Researcher: The only cysteine in our target, a bacterial SnoaL-like domain-containing protein, lies on a strand within the binding site.

The target sequence is: MMNTTTLDRYFDLFDASRTDEKAFDDLISLFSDEITFVLNGQEQHGIDAWKQFVRMVFTANQDIKHMYAGWVPSETGDTMETRWAVCGKSADGSVFTQDGTDIARLNADGKIVYLANVPDDTAMFNQYND

The starting antibody Fv is: VH: QVQLQESGPGLVKPSETLSLTCTVSGFSLSGSNWHWVRQAPGKGLEWLGVIFYLGLTQYNTPFTSRLTISVDTSKNQFSLKLSSVTAADTAVYYCAREEKSYFDHWGQGTLVTVSS VL: EIVLTQSPDFQSVTPKEKVTITCRASQSIRKFLHWYQQKPDQSPKLLIKHASKLESGIPSRFSGSGSGTDFTLTINSLEAEDAATYYCQQFFKRRWTFGQGTKLEIK

Modelled complex:
Amino acid sequence: MMNTTTLDRYFDLFDASRTDEKAFDDLISLFSDEITFVLNGQEQHGIDAWKQFVRMVFTANQDIKHMYAGWVPSETGDTMETRWAVCGKSADGSVFTQDGTDIARLNADGKIVYLANVPDDTAMFNQYND
Amino acid sequence: QVQLQESGPGLVKPSETLSLTCTVSGFSLSGSNWHWVRQAPGKGLEWLGVIFYLGLTQYNTPFTSRLTISVDTSKNQFSLKLSSVTAADTAVYYCAREEKSYFDHWGQGTLVTVSS
Amino acid sequence: EIVLTQSPDFQSVTPKEKVTITCRASQSIRKFLHWYQQKPDQSPKLLIKHASKLESGIPSRFSGSGSGTDFTLTINSLEAEDAATYYCQQFFKRRWTFGQGTKLEIK
Repeated sequence: MMNTTTLDRYFDLFDASRTDEKAFDDLISLFSDEITFVLNGQEQHGIDAWKQFVRMVFTANQDIKHMYAGWVPSETGDTMETRWAVCGKSADGSVFTQDGTDIARLNADGKIVYLANVPDDTAMFNQYND
Repeated sequence: QVQLQESGPGLVKPSETLSLTCTVSGFSLSGSNWHWVRQAPGKGLEWLGVIFYLGLTQYNTPFTSRLTISVDTSKNQFSLKLSSVTAADTAVYYCAREEKSYFDHWGQGTLVTVSS
Repeated sequence: EIVLTQSPDFQSVTPKEKVTITCRASQSIRKFLHWYQQKPDQSPKLLIKHASKLESGIPSRFSGSGSGTDFTLTINSLEAEDAATYYCQQFFKRRWTFGQGTKLEIK
């Protein structure tokens, strides 16, 4: 049975990383260097790509904050999942919300080796594809 | 320790606005999501709405035209206004803190009676 | 909209008895279901979170199970103090809803 201690730190550390380099380092420490992450169905690999994505989110948005419903086992057996909602302020100052699901898997050391982000609105990632 | 306390008038006349405040101590409002839930006498719990970070709200569908939830961060308080009340709005009103989709802290509740 | 239907609405129970209360969701809510106890003139108290995780400070005679649409709260050896009304509560797309409640009374 997978321990959720690592996963319960993820969203708070993600949000704090916008303005706090210690929080960014702590966020990165949750992940395996060989992380596979999926954004809108597209696989990315490696911790450097993950770092770049996180920085890009904060370039596109002045502020963001996640809520999540807690991490529960997925029906597929070896992953954990949660529902999340994010509210944020875009670079132009407008306020928005998005909803979605994250799916994660940990290795034996408690590091995240797989993370899929599945927004309910698939257009959400268009702002990061340039 | 986190504590929530509801305050406001216990009696409201029909067609007027019910107004309540929840004072939160031991925890900053910005750290969680904050809800109003009510319970009519002898009835079950009914979720009214929530206020999130940045002042965003979500209201239960029957209340979208009448309900306003707001926050005063300087006082660590959040408030409820329910307009155009009728006898059907008589209930005990609770404020609650939500963590990971469940309510882990509740106020004591305050009875609001809608009567002439 | 997700509707939660509890069974039974009311049950007379005997101390030391095993008691089972059910909650059925109108569509799958995975494990995002929680249970509360409410004694007369008191605020609700969280018992079980995410279908099966016991809240800190709650006696181990309480347990929860289920996933998807069918959920169960079990009290393995009822104590007199467990006479109360029990509610299930779910979360879906930023909406929180409660079941109608199950009242347990001591025979």

Modeller: All structures and binding outcomes here are computed, not measured. H: and L: mark the binder's heavy and light chains, each numbered sequentially; target residues have no prefix.

Researcher: Does K to N at position H:100, with F to E at L:32, hurt or help binding?

Modeller: It hurts predicted binding greatly. H:K100 in CDR-H3 forms a salt bridge with helix residue D8, while L:F32 in CDR-L1 rests against A69, V72, T82 and R83. The variant has no reliable pose, so the cause is uncertain.

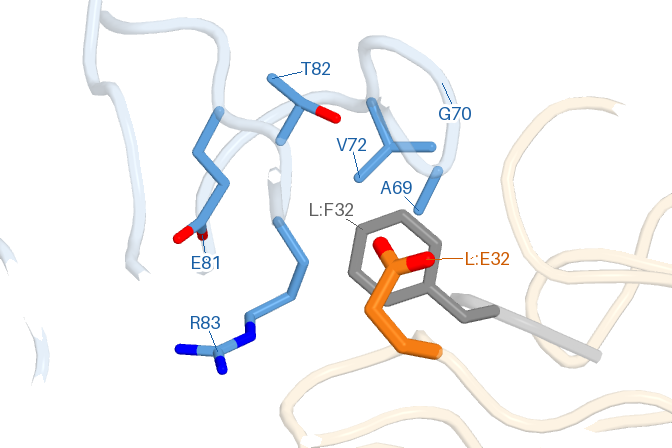
F to E at L:32 near A69, V72 and R83, with the old side chain gray, the new orange and target residues blue. These views use one predicted model apiece and draw its polar contacts as dashes; only those that persist from model to model count as bonds in the text.

Researcher: Can K to L at position L:31, with F to Y at L:32, be considered beneficial?

Modeller: Yes, the pair is predicted to be beneficial, and both replacements carry forward. L:L31 keeps V72 contact but loses P73. L:Y32 retains most ring contacts and adds hydrogen bonds to the G70 and R83 backbones. Its hydroxyl plausibly helps, though neither replacement is isolated.

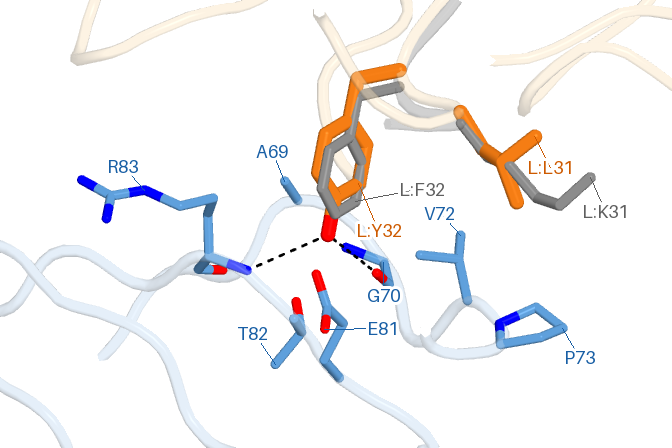
K to L at L:31 and F to Y at L:32, near G70, V72 and R83.

Researcher: Is K to Y at both H:100 and L:93 an upgrade over the best design so far?

Modeller: No, it's a large predicted downgrade, without a dependable pose. L:K93 in CDR-L3 only grazes the target, so losing the charge facing D8 is the likelier cause.

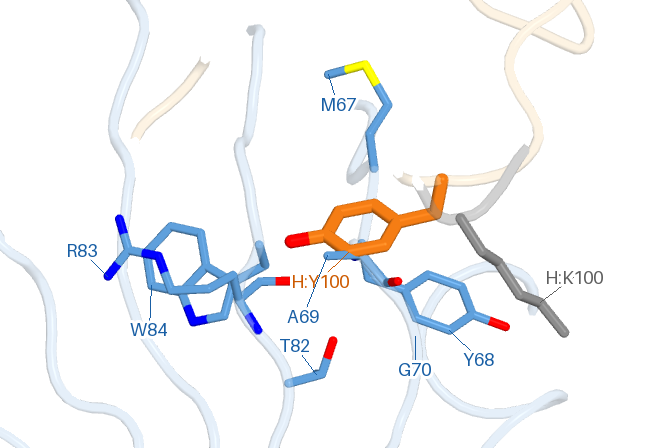
K to Y at H:100, overlaid on the earlier pose near Y68 and G70.

Researcher: Were the binder to carry F to E at L:91 and R to N at L:94, how would it fare?

Modeller: Far worse than the best design so far, the predictions say. In CDR-L3, L:E91 barely reaches A69, which the ring covered, and L:N94 trades the D99 salt bridge for a hydrogen bond. H:S101 also loses its A69 backbone bond. Either replacement could be responsible.

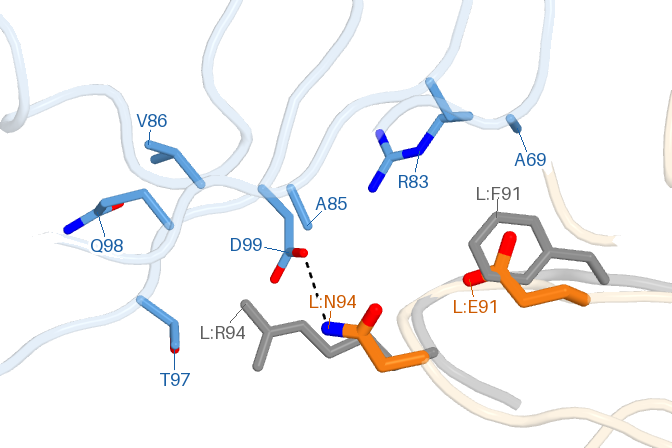
F to E at L:91 and R to N at L:94, near A69 and D99.

Researcher: Does N to S at H:33, with F to Y at L:92, hurt or help?

Modeller: It helps predicted binding, and both are kept. H:S33 in CDR-H1 touches M67 less than asparagine does, and neither ring at L:92 makes steady contact. The contacts don't explain this gain.

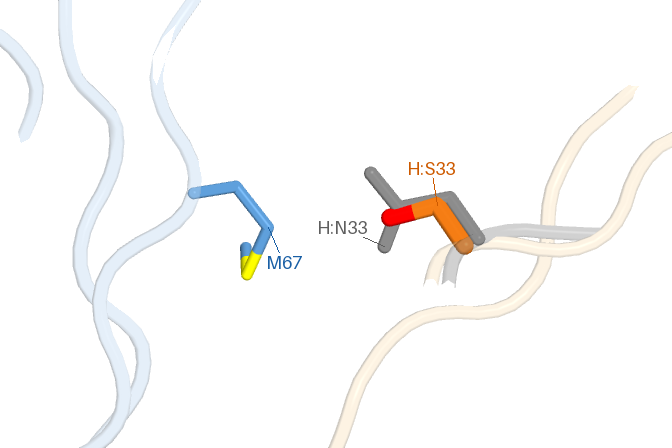
N to S at H:33, beside M67.

Researcher: Is S to K at H:101, with R to H at L:30, beneficial?

Modeller: No, it is modelled as highly detrimental, with no trustworthy pose. H:S101 hydrogen-bonds to the A69 backbone, and L:R30 pairs with E75 and E81. Mostly neutral histidine may forfeit those salt bridges, or lysine may fit poorly.

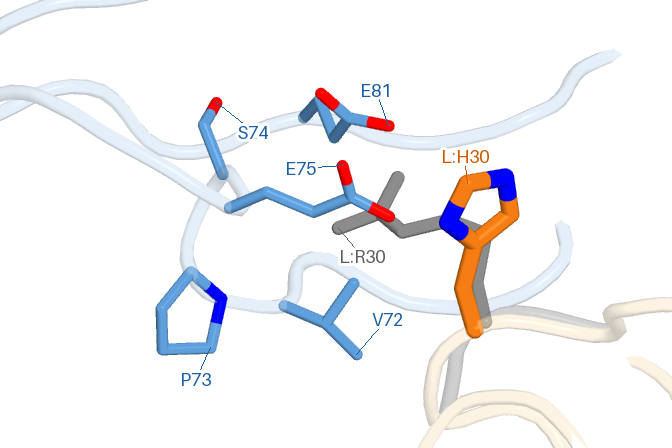
R to H at L:30, overlaid on the earlier pose near E75 and E81.

Researcher: Is S to W at H:101, with R to D at L:94, an upgrade?

Modeller: No, it's a predicted sideways move, and isn't kept. H:W101 spreads beyond A69 onto M67, Y68 and R83 through A85, but L:D94 abandons T97 and D99, and H:K100 loses D8. The new packing may offset the lost salt bridges.

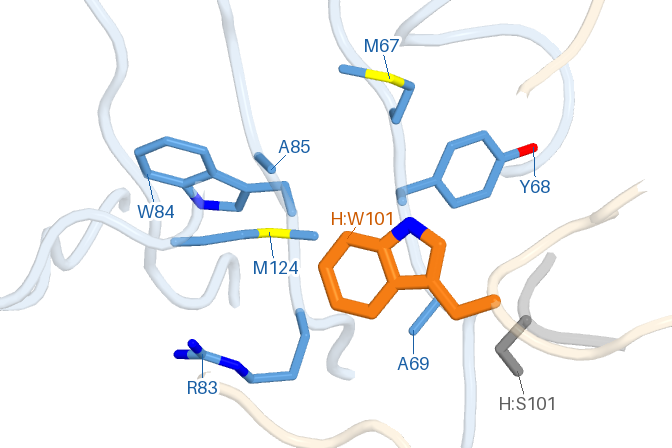
S to W at H:101, near M67, A69 and W84.

Researcher: How would the binder fare with L to N at H:54 and R to K at L:30?

Modeller: It is expected to bind worse. In CDR-H2, H:N54 exchanges G88 packing for a bond to the F96 backbone. L:K30 keeps E81 but loses E75 and P73, suggesting that arginine's broader charged group reaches partners lysine misses.

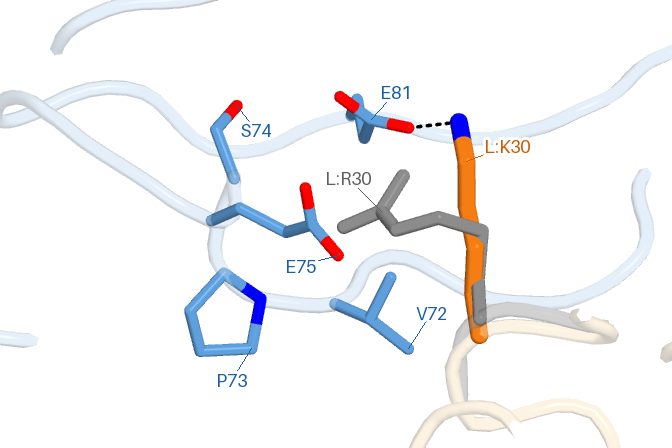
R to K at L:30, near P73, E75 and E81.

Researcher: Does L to V at L:31, with R to S at L:94, hurt or help?

Modeller: It hurts badly in the prediction. L:V31 still meets V72, though L:H50 no longer does. Serine seems too short to reproduce arginine's T97 hydrogen bond, and lacks its charge for D99.

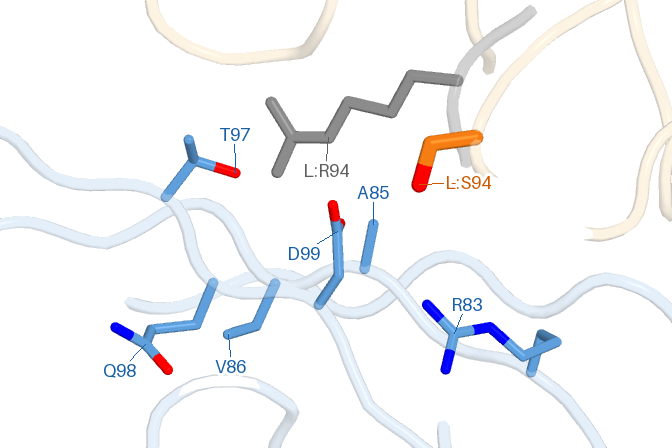
R to S at L:94, near T97 and D99.

Researcher: Can L to G at H:56, with Y to F at L:32, count as beneficial?

Modeller: No, the computed effect is strongly detrimental. Glycine largely vacates the patch of C87, V95 and T97, while phenylalanine loses the G70 and R83 backbone bonds. Both losses plausibly matter.

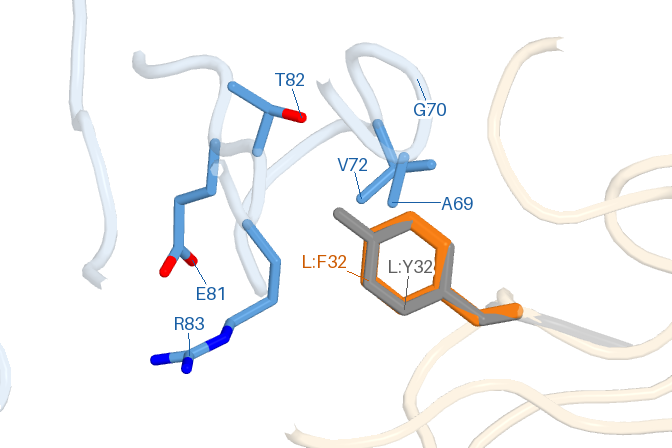
Y to F at L:32, near G70 and R83.

Researcher: Is L to Y at H:54, with S to T at H:101, an upgrade?

Modeller: No, it's a predicted downgrade. H:Y54 covers more surface and hydrogen-bonds to D63, but H:Y53 loses its own bond there, suggesting competition. H:T101 also drops the A69 backbone bond.

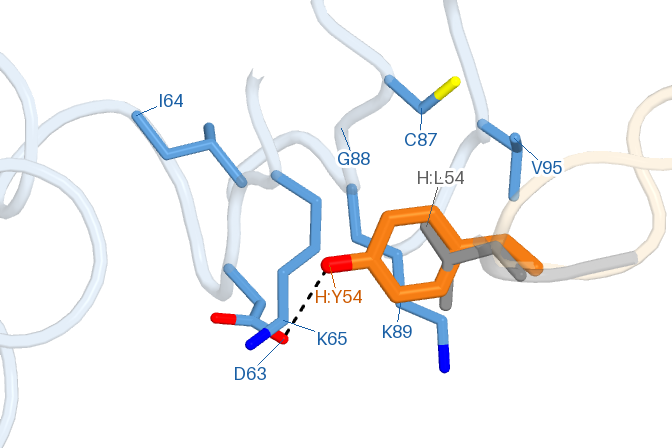
L to Y at H:54, near D63, C87 and G88.

Researcher: Were it to carry S to I at H:101 and Y to K at L:32, how would it fare?

Modeller: Far worse by prediction, with no credible pose. Both replacements remove hydroxyls at positions that bond to target backbone, and lysine also sacrifices the ring against V72, which may explain the decline.

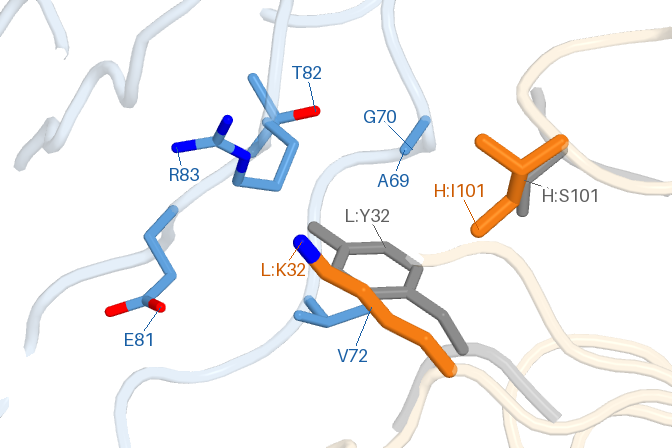
Y to K at L:32 and S to I at H:101, overlaid on the earlier pose near A69 and V72.

Researcher: Does L to G at L:31, with K to G at L:93, hurt or help?

Modeller: It hurts modelled binding. L:G31 scarcely reaches V72, L:G93 gives up marginal contacts, and L:R30 loses its P73 backbone bond. The glycines may also loosen their loops.

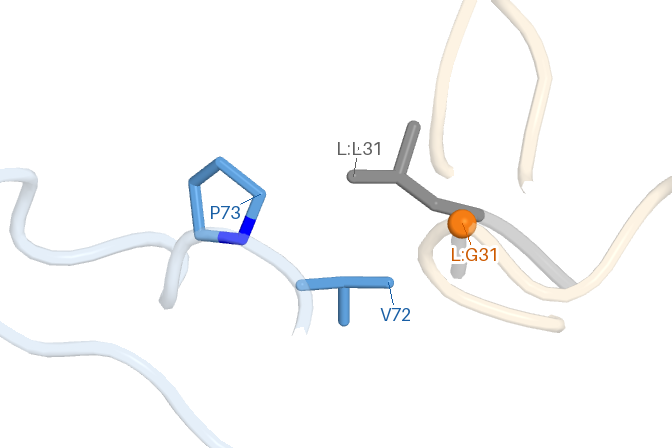
L to G at L:31, near V72 and P73.

Researcher: Is Q to K at H:58, with F to A at L:91, beneficial?

Modeller: Yes, it is predicted to be, and both are kept. Neither new residue steadily touches the target. The ring's A69 contact and H:S101's backbone bond disappear, while H:K100 gains A69, H:Y53 gains C87 and L:Y32 bonds to the E81 backbone. Removing bulk may let neighbours settle, but H:K58 could also contribute.

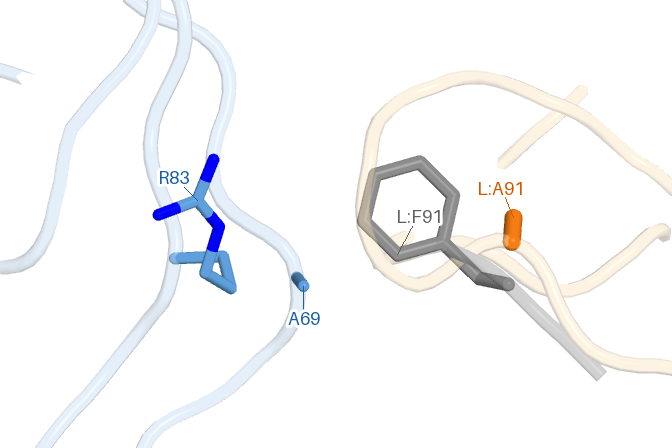
F to A at L:91, near A69 and R83.

Researcher: Is L to I at L:31, with Y to F at L:92, an upgrade?

Modeller: No, it's a steep predicted downgrade. L:I31 keeps V72 contact. By now L:Y92 lies against R83 and bonds to it through its own backbone, whereas L:F92 merely brushes it, perhaps because the loop shifts.

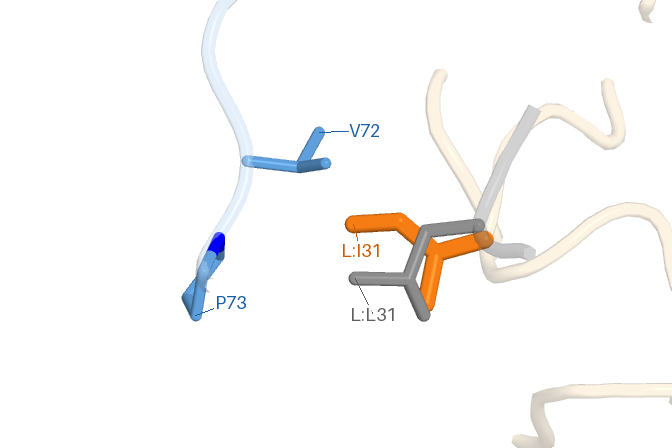
L to I at L:31, near V72 and P73.

Researcher: Which design is best overall?

Modeller: The one from trial 14, carrying H:S33, H:K58, L:L31, L:Y32, L:A91 and L:Y92. It is predicted to bind far better than the start, with a confidently modelled interface.

Its sequence is: VH: QVQLQESGPGLVKPSETLSLTCTVSGFSLSGSSWHWVRQAPGKGLEWLGVIFYLGLTKYNTPFTSRLTISVDTSKNQFSLKLSSVTAADTAVYYCAREEKSYFDHWGQGTLVTVSS VL: EIVLTQSPDFQSVTPKEKVTITCRASQSIRLYLHWYQQKPDQSPKLLIKHASKLESGIPSRFSGSGSGTDFTLTINSLEAEDAATYYCQQAYKRRWTFGQGTKLEIK

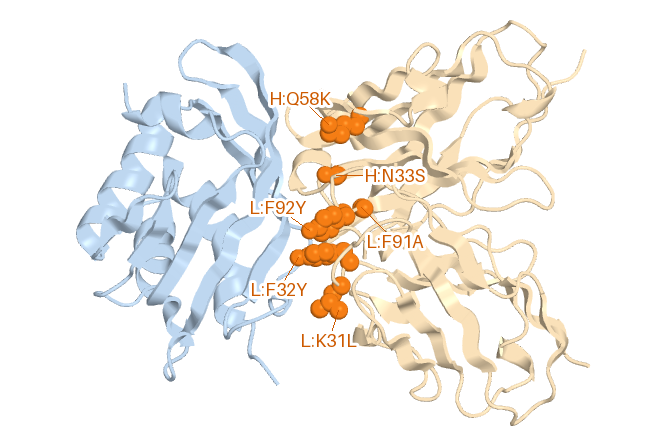
The final complex, with the target pale blue, the binder pale orange and changed side chains as orange spheres.

Researcher: What does this target want from a binder?

Modeller: The predictions favor positive side chains facing its acids: H:K100 at D8, L:R30 at E75 and E81, and L:R94 at D99. They favor tyrosine at L:32 for packing and backbone bonds, and leucine at L:31 against V72. Around C87, the favored design places aromatic H:F52 and H:Y53, the latter bonding to D63, alongside leucines at H:54 and H:56. It also has a small residue at L:91 and tyrosine at L:92.

They argue against removing those charges or hydroxyls without compensation, cutting contacting leucines to glycine, or crowding H:Y53. Because the replacements come in pairs, each single-position preference remains an inference.